The binder covers a patch of β-sheet, along with the loops at its edge, on a ketosteroid isomerase-like protein from Geodermatophilus tzadiensis. Aromatic and aliphatic side chains share this surface with polar and charged ones, and an 89-residue minibinder lays its own strands across them. All structures and changes in binding described here are computed predictions, and none has been confirmed by measurement.

Target sequence: MGLEQLVVDFFGRVRAGDRVGARALWAPDAVWHITGSHHLTGDHRIDAYLDLLGEWFRDHPDYRGEWVSSQSHGDDFVVVHARTTGGDRPGTATVLLVYRVADGLLQEGWALFADPRYPA

Starting binder sequence: EEELEVDFEELAEKVAEFVRKKIKGVSEVVVTVELDEEGEIKVRVRTENEEFVVVVDEAEEDTVEIALFFRIGDKIYLFTLEYKKKKRR

Predicted structure:
Amino acid sequence: MGLEQLVVDFFGRVRAGDRVGARALWAPDAVWHITGSHHLTGDHRIDAYLDLLGEWFRDHPDYRGEWVSSQSHGDDFVVVHARTTGGDRPGTATVLLVYRVADGLLQEGWALFADPRYPA
Amino acid sequence: EEELEVDFEELAEKVAEFVRKKIKGVSEVVVTVELDEEGEIKVRVRTENEEFVVVVDEAEEDTVEIALFFRIGDKIYLFTLEYKKKKRR
Repeated sequence: MGLEQLVVDFFGRVRAGDRVGARALWAPDAVWHITGSHHLTGDHRIDAYLDLLGEWFRDHPDYRGEWVSSQSHGDDFVVVHARTTGGDRPGTATVLLVYRVADGLLQEGWALFADPRYPA
Repeated sequence: EEELEVDFEELAEKVAEFVRKKIKGVSEVVVTVELDEEGEIKVRVRTENEEFVVVVDEAEEDTVEIALFFRIGDKIYLFTLEYKKKKRR
């Protein structure tokens, strides 16, 4: 069983609106980092981040994420190439998502947007 | 007459220069750019210490976006850069 499946499971829970199931995949003290100069940029405790995601999806039902590819790096990282559309911005945004995994749980994550309109 | 193309040698040079600027103490950076079996641009980046995870995205017509991830010890490095395609003569 590869590290990538844990991230796939997380994405599935989020898309299904399963906040409890999504949270269960993360360590208690996990943190999510959003880079750039977006109003959400910063370090978020995972509970706060999942609440923000829930609000985001409610406010932007047209928001879509495309899983383009993924790969494991070392024994402890998953890297996802994704594209997003919809929400409050035009066009497609390219994003790199990085997850650190330990003890069968997501421990830390990063979102890095490649689009200059979402600077890192 | 605005036909756009990627100059693989130039792209490799720009990526290598970018990496050397971002990572202090790295004296050798090897970048290769080629087409994979599906015809997509593949970029590989190696230093003496690490091979990077590299994502290449051509969603925009006039640019190539490149995202890089690597780790040295406990430190994580995440970068993006943009390559503007060249006009063909």

In the starting model, the binder's third strand meets the target's Q71, H73, V79, H81, R83, T94 and L96. Its fourth runs from the target's T94 and A114 across to D76 and F77, and its fifth lies against F77, W110, L112 and A114. Every swap is made in the binder, and each trial builds on and is compared with the best design so far.

## Trial 1: F69V

What happens when F69, a fourth-strand residue resting against the target's H73, F77, V79 and V98, shrinks to valine? The design ranks far worse, and the swap is dropped. No reliable bound arrangement emerges, so there are no new contacts to inspect. Valine probably cannot fill the space the ring occupies in this setting.

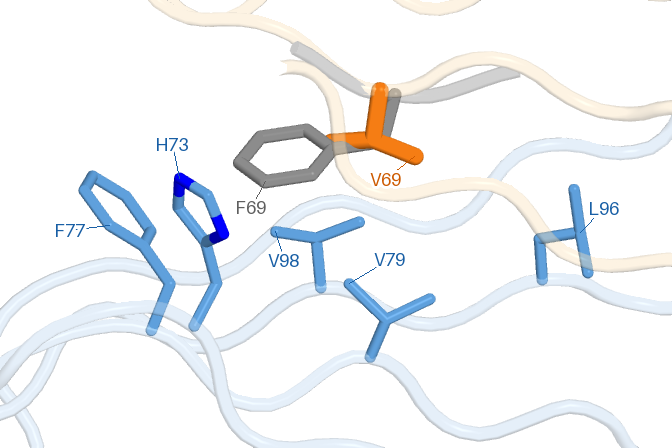
F69V beside the target's H73, F77, V79, L96 and V98, with the old side chain gray, the new one orange and target residues blue. Only one of the repeated predictions is pictured each time, with dashes for its possible hydrogen bonds; the text counts only contacts that most of the models share.

## Trial 2: I76L

On the fifth strand, I76 sits against the target's aromatic F77 and W110. How does its isomer leucine fare? The swap is predicted to be deleterious and is not kept. L76 touches the same rings, so the contacts alone do not explain the difference.

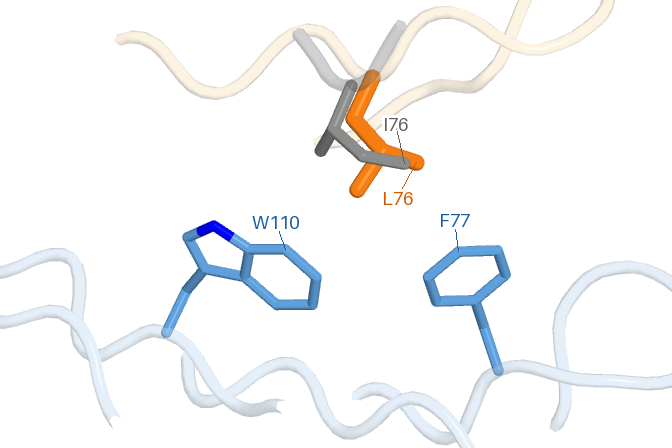
I76L with the target's F77 and W110.

## Trial 3: E50Q+E65Q+E82W

The binder's E50, in a loop, hydrogen-bonds to the target's H73. E65, on the fourth strand, hydrogen-bonds to the target's T94 and leans on A114, while E82, on the fifth, has no lasting contact. What comes of replacing all three glutamates?

The combination is predicted to be neutral, and the starting design stays. Q50 loses the bond to H73, Q65 preserves the contacts of E65, and W82 reaches the target's P116. A gain and a loss may cancel, or each swap may matter little.

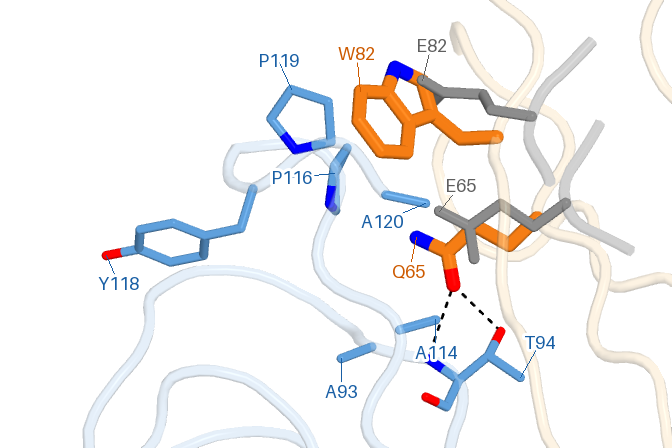
E65Q+E82W with target residues including T94, A114 and P116.

## Trial 4: V56A

V56, on the third strand, only grazes the target's H81. Does trimming it to alanine matter? It does: the design ranks better, and V56A is carried forward. A56 makes no persistent contact with the target, so no new interaction accounts for the gain. The smaller side chain may let the strand settle more comfortably.

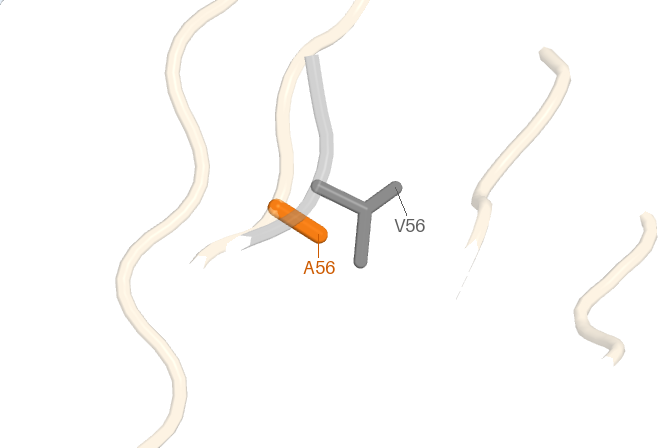
V56A, with no target residue near enough to be drawn.

## Trial 5: L68W

What does tryptophan do in place of L68, a fourth-strand residue that just brushes the target's L96 and L112? It is predicted to be strongly deleterious and is discarded. W68 still only skims those leucines, although the binder's E40 gains a salt bridge to the target's R83. The contacts leave the drop unexplained, but the large ring may disturb the binder's own packing.

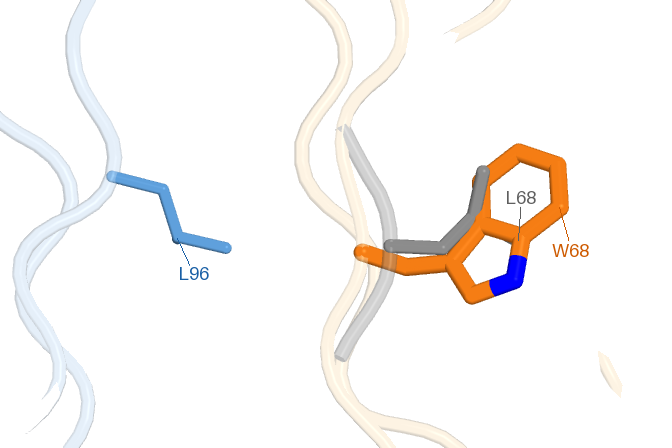
L68W with the target's L96.

## Trial 6: E40W

E40, on the second strand, has only a glancing contact with the target's R83. How does an aromatic ring fare there? The design ranks worse, and the swap is set aside. W40 does lie against R83, and the binder's A67 gains contact with the target's L112, but E65 loses its hydrogen bond to the target's T94. Tryptophan often pairs well with arginine, yet here its bulk may unsettle the nearby interface.

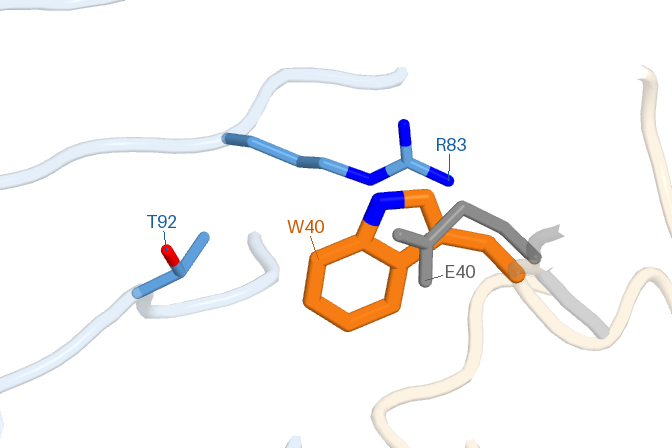
E40W with the target's R83 and T92, the old binder laid onto the new pose.

## Trial 7: E40K

What if the same E40, at the fringe of the target's R83, takes a positive charge? The ranking is about unchanged, and lysine is not adopted. K40 has no regular contact with the target, suggesting that the acid contributes little. The bond from the binder's E65 to the target's T94 disappears here too, so its loss alone is unlikely to explain the tryptophan result.

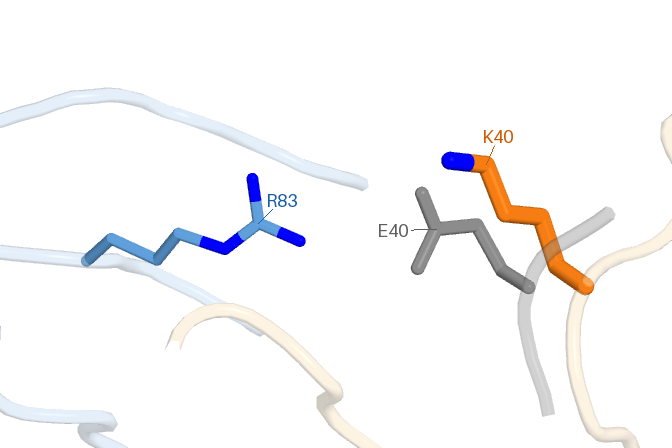
E40K with the target's R83.

## Trial 8: D57E

D57, on the third strand, hydrogen-bonds to the target's H81 and T94, rests on T94 and forms a salt bridge with R83. What is the effect of lengthening it by one carbon? Glutamate ranks worse, so aspartate stays. E57 retains the hydrogen bonds and salt bridge but presses against H81 and R83 instead of T94. The shorter acid may make the same bonds with a better fit and less flexibility to give up.

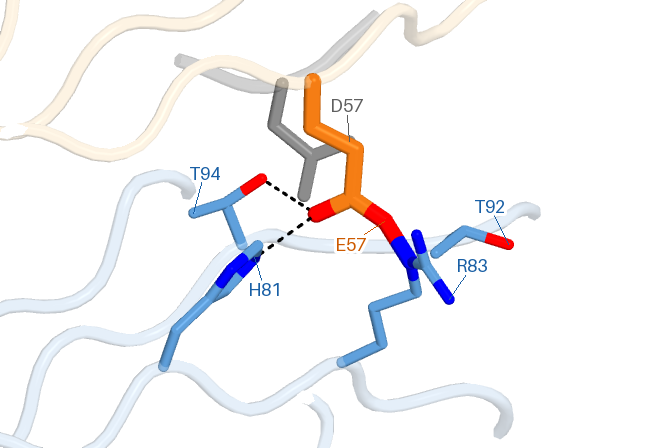
D57E with the target's H81, R83, T92 and T94.

## Trial 9: E60R

The loop residue E60 lies against the target's R117 and forms a salt bridge with it. What follows from reversing its charge? The swap is predicted to be neutral and is left behind. R60 forms a salt bridge with the target's D115 while sitting near the like charge of R117. Because this target loop offers both charges, the binder may simply trade one partner for another.

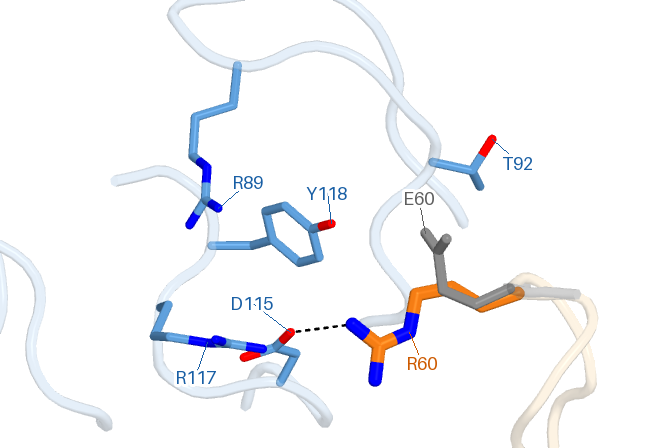
E60R with target residues including R89, D115 and R117.

## Trial 10: L78V

On the fifth strand, L78 nestles against the target's W110 and L112. How does the shorter valine compare? It ranks far worse and is not retained. The prediction yields no dependable pose for the complex. Valine is also hydrophobic, so the likely problem is its reach or its branching close to the backbone.

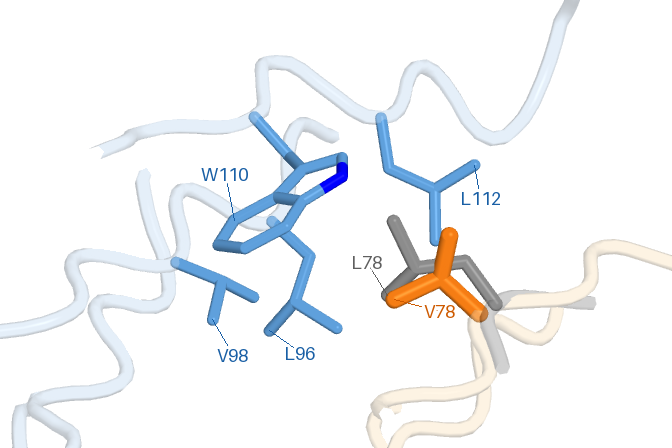
L78V with the target's L96, V98, W110 and L112.

## Trial 11: E65R+I66M+F69V

All three positions lie on the fourth strand. E65 hydrogen-bonds to the target's T94 and touches A114 and D115, whose negative charge it shares. I66 scarcely reaches the target's A114, and F69 covers H73, F77, V79 and V98. What happens when they change together?

The combination is predicted to be beneficial and joins V56A in the best design so far. The binder shifts on the target. R65 gives up the bond to T94 but stays against A114 and D115, now forming a salt bridge with D115, though it is near the positive R117. M66 remains marginal, and V69 sits on the target's L96 and V98. The binder's F52 moves onto the target's H73, F77 and V79, while V53 leaves Q71, H73 and V79.

F52 thus covers much of the surface that F69 vacates, which may be why valine is tolerated here and not in trial 1. The new charge pairing may help too, but no single swap can be given the credit.

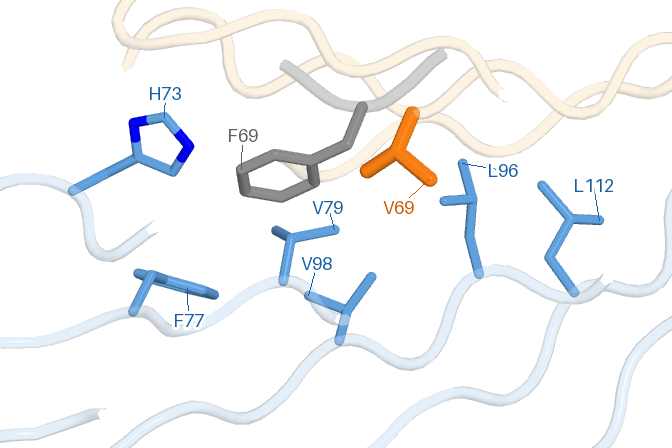
F69V with the target's H73, F77, V79, L96, V98 and L112.

## Trial 12: S27K

S27 sits in a binder loop with no sustained target contact. Does lysine there make a difference? The design ranks worse, and serine is kept. K27 does not engage the target either, so the contacts offer no explanation. An effect on the binder's own loop is possible.

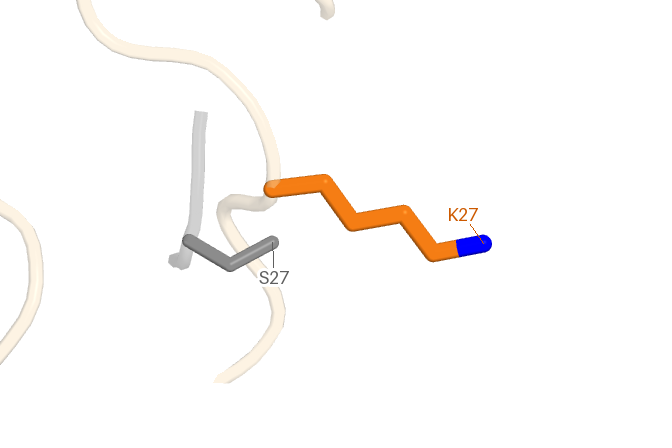
S27K, with no target residue close enough to be shown.

## Trial 13: T80N

T80, on the fifth strand, rests on the target's L112 and A114. What does the more polar asparagine bring? It is predicted to be deleterious and is passed over. N80 hydrogen-bonds to the target's backbone at F113 and A114 and touches P116, but it no longer lies on L112. The binder's E58 also loses a hydrogen bond to the target's T94. The new bonds apparently do not repay these losses, perhaps because polar groups must shed water to form them.

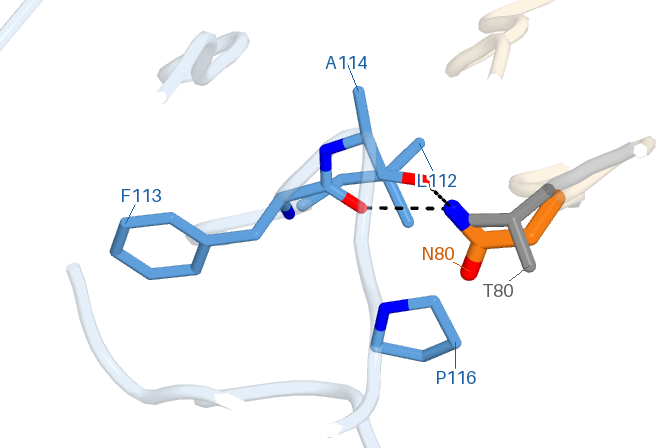
T80N with the target's L112, F113, A114 and P116.

## Trial 14: I76L

I76 still lies against the target's F77 and W110. How does leucine fare now that other swaps are in place? This time it ranks better, and I76L is carried forward. L76 has the same partners, so the contacts again give no reason. The shifted pose may present those rings at an angle that suits leucine's branching, whereas the pose in trial 2 suited isoleucine.

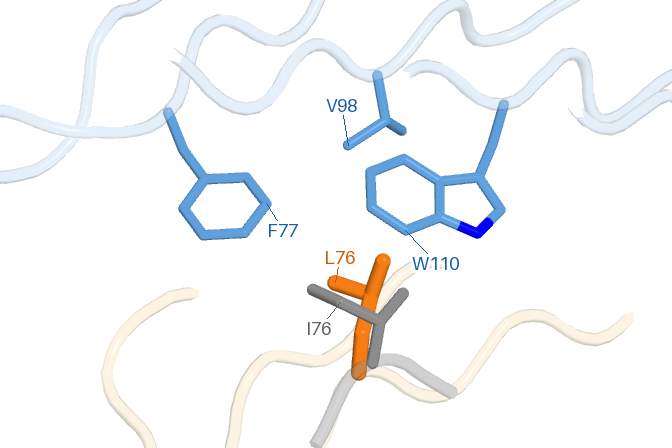
I76L with the target's F77, V98 and W110.

## Trial 15: A56N

In the current pose, the third strand's A56 is tucked against the target's H81 and L96. What does asparagine do there? The design ranks far worse, so alanine remains. Position 56 loses that packing and makes a backbone hydrogen bond to the target's T94 as the binder shifts. F52 leaves the target's H73, F77 and V79, while the binder's V53 returns to Q71 and V79, and V55 to H81. Since alanine also outranks valine in trial 4, small size is probably what suits this position.

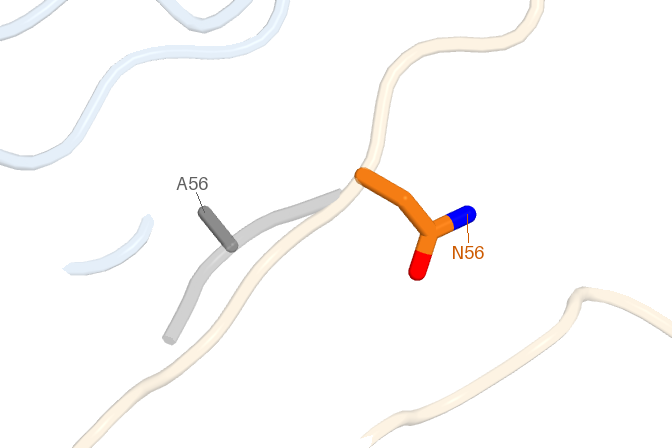
A56N, with the old binder laid onto the new pose and no target residue near enough to be drawn.

## Trial 16: T80N

With L76 in place, T80 still contacts the target's L112 and A114. Is the answer for asparagine any different? The swap is predicted to be strongly deleterious and is again dropped. N80 bonds to the target's backbone at F113 and A114 and touches P116, as before. The binder's E58 loses its bond to the target's T94, R65 comes off A114, and E60 sits near the like-charged D115. Asparagine seems to disturb its neighbours as well as giving up threonine's packing.

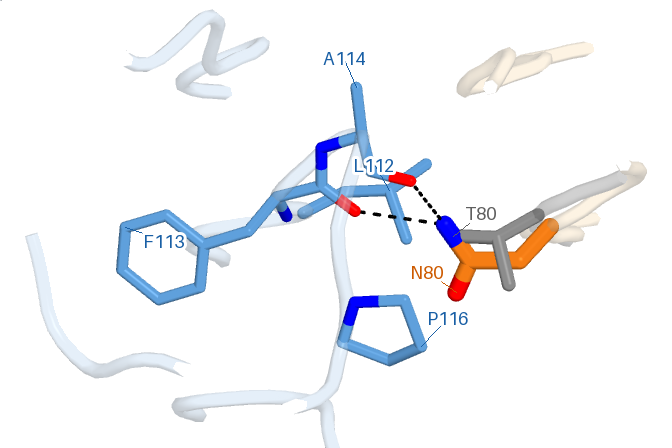
T80N shown with the target's L112, F113, A114 and P116.

## Trial 17: G25E+R65G+T80N

The binder's G25 is in a loop with no stable target contact. R65 lies on the target's A114 and pairs with D115 near R117, and T80 rests on L112 and A114. What is the result of swapping all three?

The design ranks far worse, and none of the swaps is kept. E25 stays clear of the target, G65 loses the salt bridge and hardly reaches A114, and N80 bonds to the backbone of F113. The binder's F52 also comes away from the target's H73, F77 and V79. These losses plausibly add up, but T80N alone already ranks far worse, so the parts played by the other swaps are unknown.

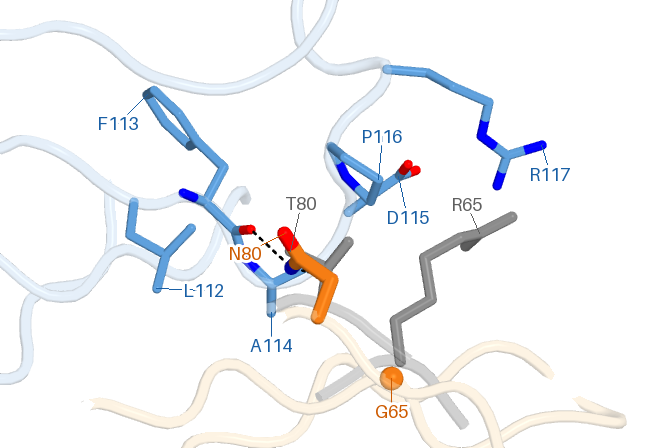
R65G+T80N with the target's L112, F113, A114, D115, P116 and R117.

## What this target wants

The best design overall comes from trial 14 and carries V56A+E65R+I66M+F69V+I76L. It ranks far better than the start, and its interface is predicted with confidence.

Final binder sequence: EEELEVDFEELAEKVAEFVRKKIKGVSEVVVTVELDEEGEIKVRVRTENEEFVVVADEAEEDTVRMALVFRIGDKLYLFTLEYKKKKRR

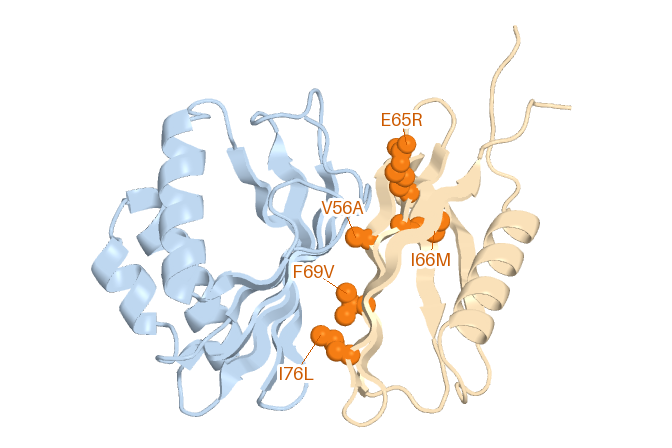
The whole final complex, with the target pale blue, the binder pale orange and side chains that differ from the start as orange spheres.

The predictions favor continuous nonpolar cover over the target's sheet. An aromatic ring sits on the target's H73, F77 and V79 in both the starting and final designs, supplied first by the binder's F69 and later by F52. In the final pose, the binder's compact V54, A56, A67 and V69 surround the target's L96, and alanine is the preferred residue of those tried at 56. The binder's L76 and L78 cover the target's F77, W110 and L112, with leucine preferred at 76 only in the later design. Threonine at 80 continues this cover onto L112 and A114.

At the loop edge, the favored design uses complementary charges. The binder's R65 pairs with the target's D115, and E58 and E60 pair with R89, with E58 also hydrogen-bonding to T94. The separate value of these pairs is not established.

The predictions argue against shortening L78, removing F69 with no ring to take over, placing tryptophan at 40 or 68, and putting asparagine at 56 or 80. Lysine at 27 is also disfavored, as is lengthening D57 in the earlier pose. Added hydrogen bonds do not appear to make up for lost packing here, and a swap that ranks worse in one pose can rank better in another.